The target was malate dehydrogenase from Venturia, or possibly one domain of it.

Target sequence: MFQRTLLPMLLAFTGIITAAALPNPSPQNSERAIAIKLPASSLPPPTGSLHYIALALGTQNYTCAATPGSTTAAPVSIGAVAKLSNAAKYLRSHPDQIGTLTGLVLERSTKSGGASDPAQSLGLPYLGQHYFTAAPSSPEFDLTAVHARVVAKKLANVAAPANACSGSNNAGAVDWLELGDNGAGLSFGGVSYVYRVETAGGKAPATCSGKSGVFTVPYAAQYWFYG

Starting 91-residue minibinder: MTAIQRLAEAFRELAQNKNYSEEERFAFFAFQSILANALEALKKQGVLSNKEVVKILIQAYLQQFETFGGDVEELKEIFRDVLKELLEEEQ

Structure prediction before any mutation:
């Protein structure tokens, strides 16, 4: 059995723990009496009940292999890969951090070169993984810790707020999304809608200038799961 | 099932092998997601050729070698089988 450190572009999500100050919890958090709500946007409002909130840290993935070096063609998105940590308990106790946590996590991960896991430093339990199926390509959320799975399709998108963290390449934050079960019969565990919100980084450069093949862009986001 | 779908399922099976660490299992998910979707994107653009298939698979193999510090025998077999199937589909 190998025991090898995972390497750069695909696998910078694991790392050496870097000390970071955790936010102070409130002694009595009156926000527990207030329903935690999806961050406001022009996305269609969620239906059903909120089941999980994930903090995602990973990459948006792109290819320029069809247009290597082009100064006019945009990179083609080939999906995302992210580790999902369960953020519901934390954000219910710190609802004022819903709008800032994602950018902070991405910045700390970037400063460590991916060597630290800021979600682990905050004590967020593992929830699962996010990636894309192939042929056809569909976003998948494999929530192994809670025995749930969503294989989804995009239903709606809106631009991230102008003040969102732009990421280390300064290309901006990916859109907020409404995703829904794609109808292929592959989802289970009571979740049928997933909202990507509070995005940080992840946008590709505008063109394939300086890019010739597959590359990744670090991102963080919150995924809110309804059903 | 297509060859790309078989590639994705092979990595998913490896990602469920508890003899690998959680970091290694996540790497298998990442490889399948990126590699299979890169091949699918090129196929949809009408530019997937035998040359591009070989180039992508070589790049993925080199990345796997760097990631795991050596060969993973199950991945070698998966790459070989996928290459054969994709090249035969063009015959």
């Amino acid at each position: 059995m190998f025991q090898r450190t995972l390497l750069p572009m695909l696998l910078a999500f694991t790392g050496i723990i870097t000390a970071a100050a955790l936010p102070n919890p409130s002694p009595q958090n009156s926000e527990r009496a207030i329903a935690i709500k999806l961050p406001a946007s022009s996305l269609p409002p969620p239906t059903g009940s909120l089941h999980y909130i994930a903090l995602a840290l990973g990459t948006q993935n792109y290819t320029c292999a069809a247009t290597p070096g082009s100064t006019t063609a945009a990179p083609v998105s080939i999906g995302a890969v992210a580790k999902l940590s369960n953020a519901a308990k934390y954000l219910r106790s710190h609802p004022d951090q819903i709008g800032t946590l994602t950018g902070l996590v991405l910045e700390r991960s970037t400063k460590s070169g991916g060597a630290s896991d800021p979600a682990q430093s905050l004590g967020l339990p593992y929830l699962g993984q996010h990636y894309f199926t192939a042929a056809p390509s569909s976003p998948e959320f494999d929530l192994t810790a809670v025995h749930a799975r969503v294989v989804a399709k995009k239903l709606a998108n809106v631009a991230a707020p102008a003040n969102a963290c732009s990421g280390s390449n300064n290309a901006g934050a990916v859109d907020w999304l409404e995703l829904g079960d794609n109808g292929a019969g592959l989802s289970f565990g009571g979740v049928s809608y997933v909202y990507r919100v509070e995005t940080a980084g992840g946008k590709a450069p505008a063109t394939c200038s300086g890019k010739s093949g597959v590359f990744t862009v670090p991102y963080a986001a919150q995924y809110w799961f309804y059903g | 099932m297509t060859a790309i779908q078989r590639l994705a399922e092979a990595f998913r099976e490896l990602a469920q092998n508890k003899n690998y660490s959680e970091e290694e299992r996540f790497a298998f998910f990442a490889f399948q997601s990126i590699l299979a979707n890169a091949l699918e994107a090129l196929k949809k653009q009408g530019v997937l050729s035998n040359k591009e298939v070989v180039k992508i698979l070589i790049q993925a193999y080199l990345q796997q070698f760097e990631t795991f510090g050596g060969d993973v025998e199950e991945l070698k077999e998966i790459f070989r089988d996928v290459l054969k199937e994709l090249l035969e589909e063009e015959q």

The site comprised target strands bearing Ile78, Val81, Gln129 to Thr133, Glu140, Asp142 and Arg149, with neighboring loops. The binder approached it mainly through helices 1 and 2. All structures and binding effects described here came from computation, not experiment. Each variant was built on, and compared with, the incumbent, the best design up to that point.

## Variant 1: positions 23, 26 and 31

With Glu23 to Ser, Phe26 to Asn and Phe31 to Leu engineered into helix 2, the target was predicted to find the binder a far looser partner. No reliable pose emerged. Glu23 had rested on target Leu6, and Phe26 on target Val81, Ala82, Lys83 and Gln129, while Phe31 had no steady contact. Small, polar Asn probably could not replace the broad aromatic ring, although the mutations were not separated.

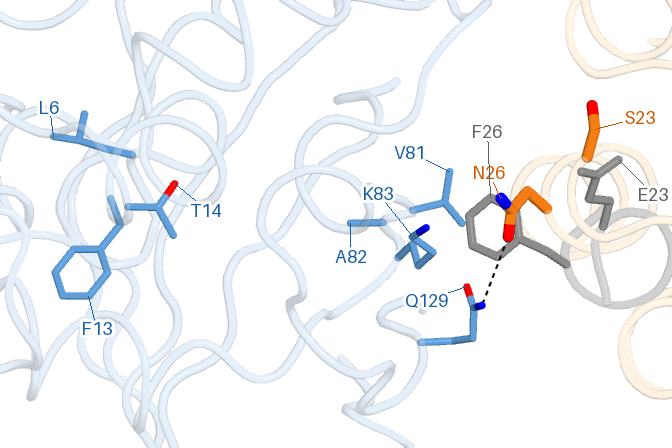
Phe26 to Asn and Glu23 to Ser near target Leu6, Val81 and Lys83, with old side chains gray, new ones orange and target residues blue. In every panel, a dashed line is a polar contact in that particular model; some don't hold up in repeat predictions, and the text doesn't count them.

## Variant 2: positions 12, 30 and 69

For Arg12 to Gly, Ala30 to Leu and Gly69 to Thr, the computed change in binding was a large decrease, with no dependable pose. Arg12, in helix 1, had hydrogen-bonded to target Tyr131 and formed a salt bridge with Glu140, neither possible for a glycine side chain. Leu may also have crowded target Val81, where Ala30 had sat. Loop residue Gly69 had only grazed the target.

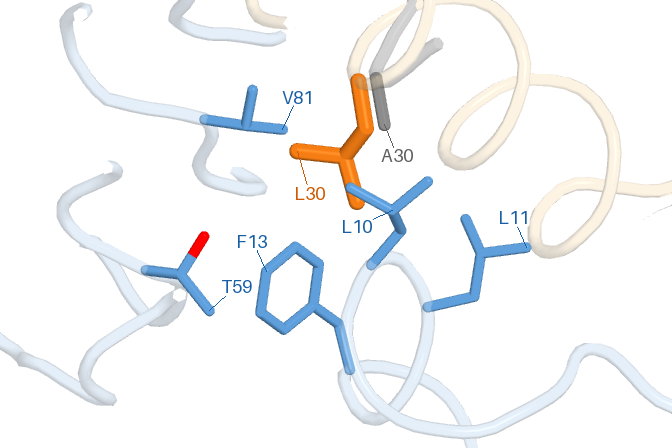
Ala30 to Leu near target Val81, overlaid on the earlier pose.

## Variant 3: positions 23, 26 and 32

The variant carrying Glu23 to Ile, Phe26 to Met and Gln32 to Arg behaved in the model as a severely compromised binder. It could not be placed reliably. Gln32 had merely brushed target Tyr131 and Phe132, so suspicion fell on the other positions, where flexible Met may have substituted poorly for a flat ring.

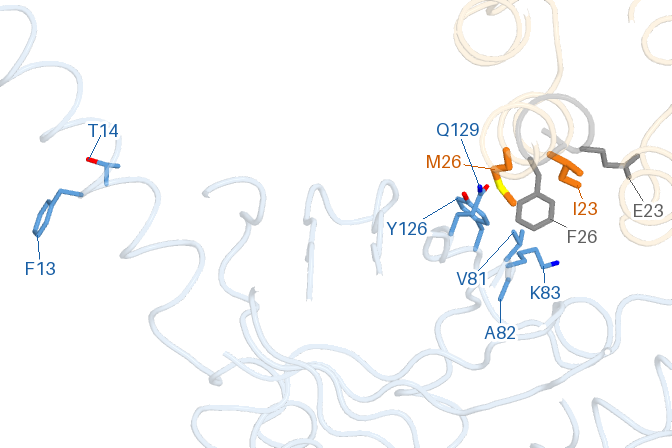
Phe26 to Met and Glu23 to Ile near target Val81, Lys83 and Gln129.

## Variant 4: positions 22 and 29

With Glu22 to Asn and Phe29 to Met in helix 2, the binder was predicted to outperform the incumbent. Glu22 had lacked a steady partner, whereas Asn22 lay against target Tyr126 and made a backbone hydrogen bond to Gln129. Met29 kept the contact with target Tyr131 but gave up Gln129. The pose shifted, perhaps because the flexible side chain let the helix settle differently. Both mutations were carried forward.

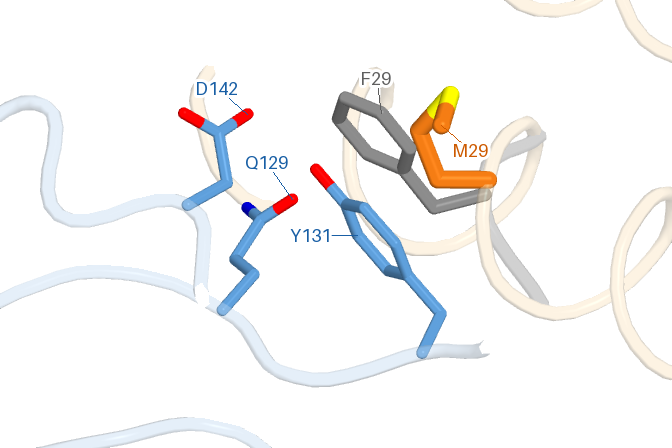
Phe29 to Met beside target Gln129, Tyr131 and Asp142.

## Variant 5: positions 36 and 38

Ala36 to Thr with Ala38 to Gly was likely a setback for predicted binding. Position 36 still skimmed target Ala134, and position 38 still skimmed Ile78 but no longer Val214. The pose moved, and binder Ile4 lost target Ala135. Both replacements favor helices less than Ala does, which may have unsettled helix 2.

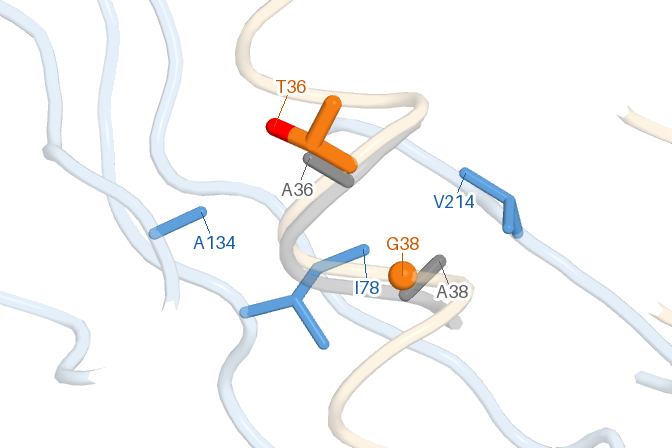
Ala38 to Gly and Ala36 to Thr near target Ile78, Ala134 and Val214.

## Variant 6: positions 26 and 52

Given Phe26 to Leu and Glu52 to Asp, the binder was expected to hold the target more loosely. Leu26 retained target Ala82, Lys83 and Gln129 but lost Val81. Position 52, in helix 3, had no steady contact either way, suggesting that the smaller side chain at 26 left hydrophobic surface uncovered.

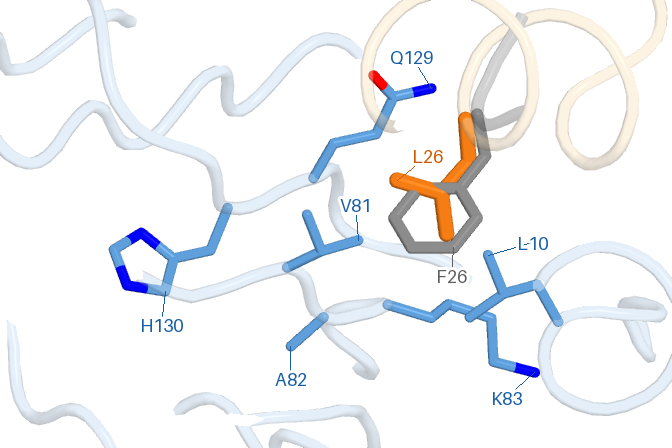
Phe26 to Leu against target Val81, Ala82, Lys83 and Gln129.

## Variant 7: positions 26 and 29

Phe26 to Asn with Met29 to Leu brought a steep decrease in computed binding. No credible pose remained. Asn again replaced the ring covering target Val81, and branched Leu may have fitted target Tyr131 less well than Met had.

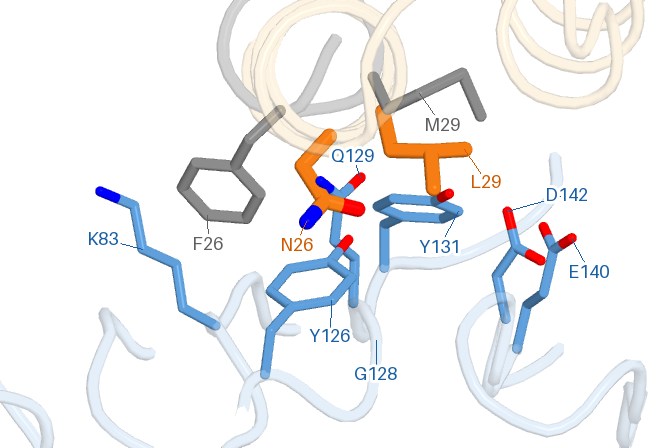
Phe26 to Asn and Met29 to Leu near target Lys83, Gln129 and Tyr131, overlaid on the earlier pose.

## Variant 8: positions 25 and 53

Combining Arg25 to Tyr with Val53 to Ile gave an improved binder in the model. Arg25, in helix 2, had scarcely reached target Gln129. Tyr25 lay against it and hydrogen-bonded to target Asp142, a pairing well suited to a ring with a hydroxyl tip. Binder Ser33 gained contact with target Tyr131, though Asn22 lost its backbone hydrogen bond. Position 53 made no steady target contact, so Tyr25 seemed the likelier cause. Both mutations were kept.

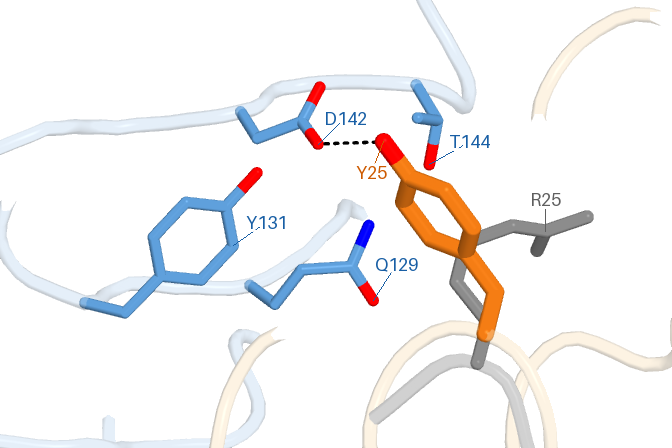
Arg25 to Tyr beside target Gln129 and Asp142.

## Variant 9: positions 9, 12 and 37

With Glu9 to Lys, Arg12 to Ala and Asn37 to Asp in place, the binder was predicted to fall far short of the incumbent. Its pose was uncertain. Glu9 had paired with target Arg149, which Lys would repel, and Arg12 with target Glu140 and Asp142. Asn37, in helix 2, had hydrogen-bonded to target Ser137 and the Thr133 backbone, and Asp lacked its donor group. Any of these could have been responsible.

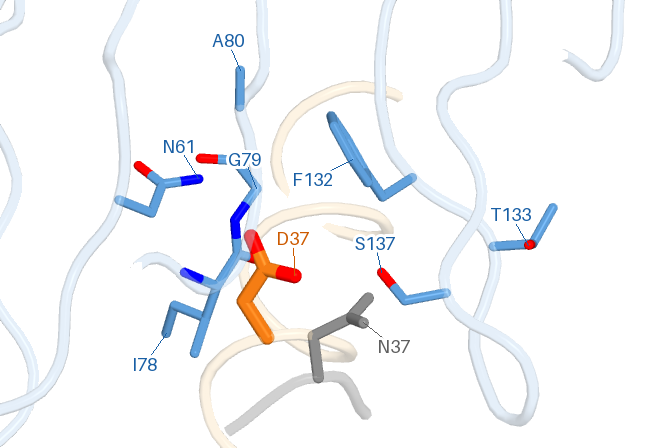
Asn37 to Asp near target Ile78, Thr133 and Ser137, overlaid on the earlier pose.

## Variant 10: positions 9 and 16

Glu9 to Leu with Gln16 to Thr, both in helix 1, was a probable setback for modelled binding. Leu9 forfeited the salt bridge to target Arg149, and Thr16 lost a faint contact with Asp142 and Thr144. Binder Arg12 stopped packing against Arg149, and the hydrogen bond to the target Ala135 backbone passed from Thr2 to Gln5. Glu9 may have offset the repulsion between the two arginines.

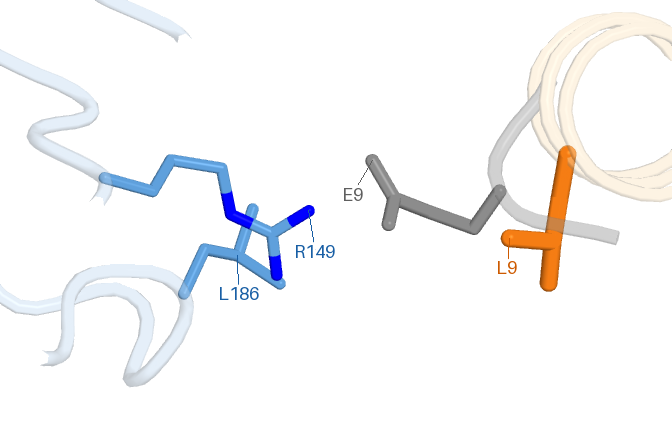
Glu9 to Leu near target Arg149 and Leu186.

## Variant 11: positions 22, 33 and 34

Once Asn22 to Phe, Ser33 to Ala and Ile34 to Met were introduced, the binder was predicted to be a much looser partner. No trustworthy pose was found. Asn22 had touched target Tyr126, and Ile34 target Asn61 and Val81. Ala33 lacked the hydroxyl that had bonded to the target Phe132 backbone, a plausible but unisolated cause.

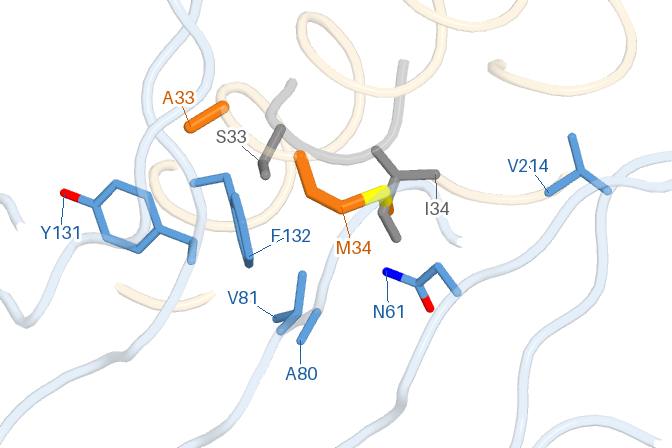
Ile34 to Met and Ser33 to Ala near target Asn61, Val81 and Phe132.

## Variant 12: positions 22, 25 and 38

For Asn22 to Asp, Tyr25 to Arg and Ala38 to Gly, computed binding decreased sharply. Asp22 lost target Tyr126, Arg25 only grazed Gln129 and made no bond to Asp142, and Gly38 slipped away from Val214. The pose shifted, breaking contacts from binder Thr2, Ile4 and Glu9. The result was consistent with the earlier gains at 22 and 25.

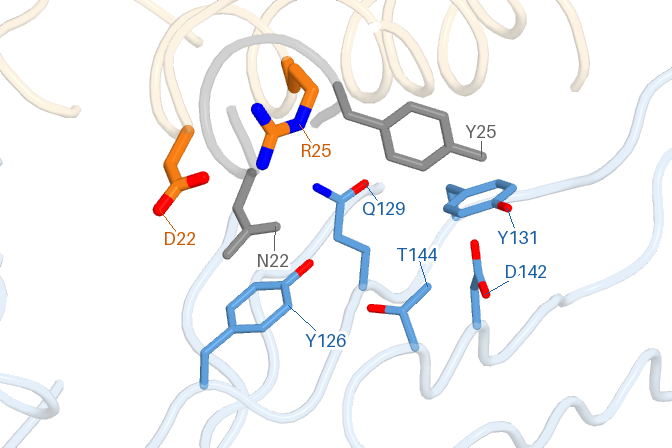
Tyr25 to Arg and Asn22 to Asp near target Tyr126, Gln129 and Asp142.

## Variant 13: positions 4, 26 and 37

The variant with Ile4 to Tyr, Phe26 to Ile and Asn37 to Arg was modelled as a badly compromised binder, without a settled pose. Ile4, in helix 1, had nestled against target Ala134 and Ala135. Tyr4 and Arg37 may have been too bulky for their places, while Ile26 again removed the ring beside target Val81.

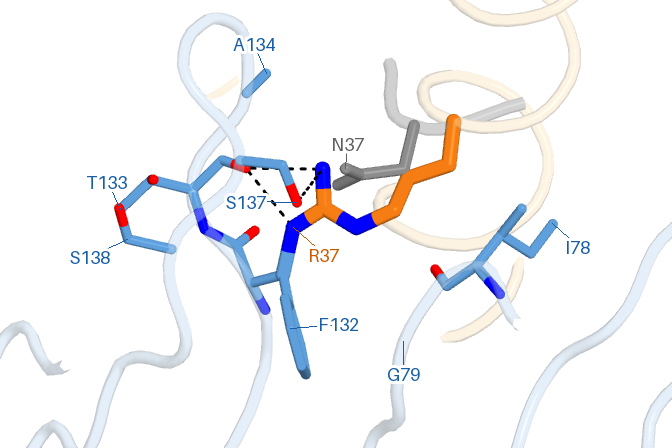
Asn37 to Arg near target Ile78, Thr133 and Ser137.

## Variant 14: positions 9, 23 and 37

With Glu9 to Gln, Glu23 to Asp and Asn37 to Trp, the binder was expected to underperform the incumbent. Asp23 preserved a salt bridge that Glu23 had by then formed with target Lys83, but Gln9 lost the one to Arg149. Trp37 lay on target Ile78, Gly79, Phe132 and Ser137 in a shifted pose, without the hydrogen bonds of Asn. Bulk could therefore be accommodated, but apparently did not repay the lost polar contacts.

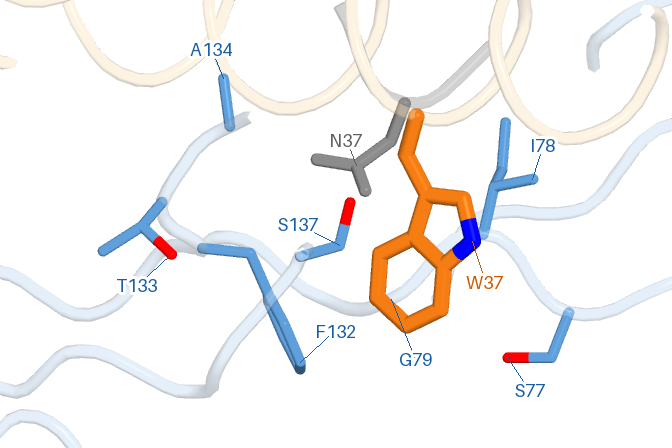
Asn37 to Trp against target Ile78, Gly79, Phe132 and Ser137.

## Variant 15: positions 2, 32 and 61

Thr2 to Ser, Gln32 to Arg and Tyr61 to Gln together were a likely improvement in predicted binding. Ser2, in the N-terminal loop, kept the packing and hydrogen bond with target Ala135, and binder Gln5 gained a bond to the target Ala134 backbone. Binder positions 32 and 61 had no steady target contact before or after, so the contacts explained little. All three mutations were carried forward.

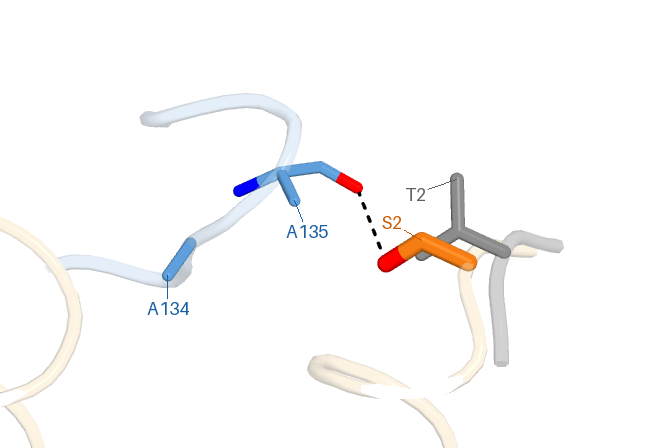
Thr2 to Ser beside target Ala134 and Ala135.

## Variant 16: positions 30 and 43

With Ala30 to Ser and Lys43 to Arg built into helix 2, the target was predicted to find the binder an essentially unchanged partner. Ser30 touched target Val81 as Ala had, presumably because it was nearly as small, and position 43 stayed out of steady contact. The incumbent was retained.

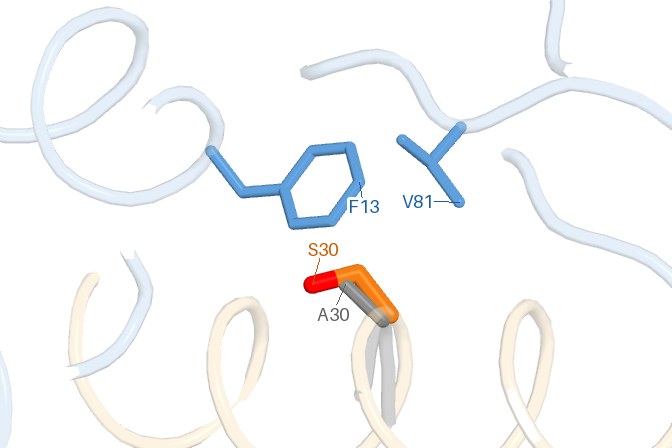
Ala30 to Ser near target Phe13 and Val81, with the old binder overlaid on the new pose.

## Variant 17: positions 12 and 40

Arg12 to Trp with Glu40 to Asp produced a large decrease in computed binding, and no convincing pose. Trp could not reproduce the salt bridges to target Glu140 and Asp142, and the shorter Asp40, in helix 2, may have fallen short of target Ala135.

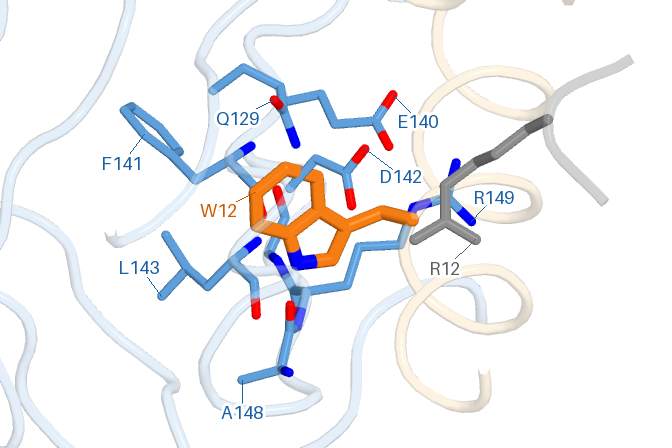
Arg12 to Trp near target Glu140, Asp142 and Arg149, overlaid on the earlier pose.

## What the predictions favored

The best design was variant 15, predicted to bind far better than the start, with a confidently modelled interface. It carried Thr2 to Ser, Glu22 to Asn, Arg25 to Tyr, Phe29 to Met, Gln32 to Arg, Val53 to Ile and Tyr61 to Gln.

Final sequence: MSAIQRLAEAFRELAQNKNYSNEEYFAFMAFRSILANALEALKKQGVLSNKEIVKILIQAQLQQFETFGGDVEELKEIFRDVLKELLEEEQ

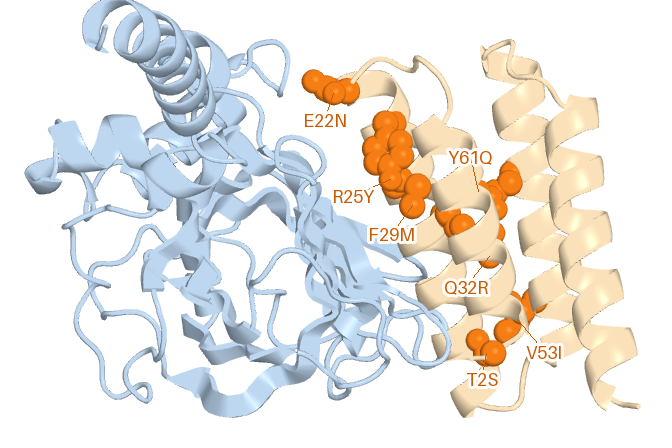
The final complex, with the target pale blue, the binder pale orange and side chains differing from the start as orange spheres.

Because mutations always came in groups, the preferences at single positions remained inferences. On binder helix 1, the predictions favored complementary charges: Glu9 opposite target Arg149, and Arg12 opposite target Glu140 and Asp142. Binder Ser2, Ile4 and Gln5 held the target loop around Ala134 and Ala135.

On helix 2, they favored aromatic Phe26 over target Val81, Tyr25 reaching target Asp142, Asn22 beside target Tyr126 and flexible Met29 on target Tyr131. Position 30 suited a small side chain, and Ile34 supplied hydrophobic packing on target Val81. Ser33 and Asn37 provided neutral hydrogen-bonding groups for the target backbone at Phe132 and Thr133.

The changes to avoid were removing the charge at 9 or 12, replacing Phe26 or Asn37, and putting glycine at 38. Every variant containing one of these was predicted to bind less well.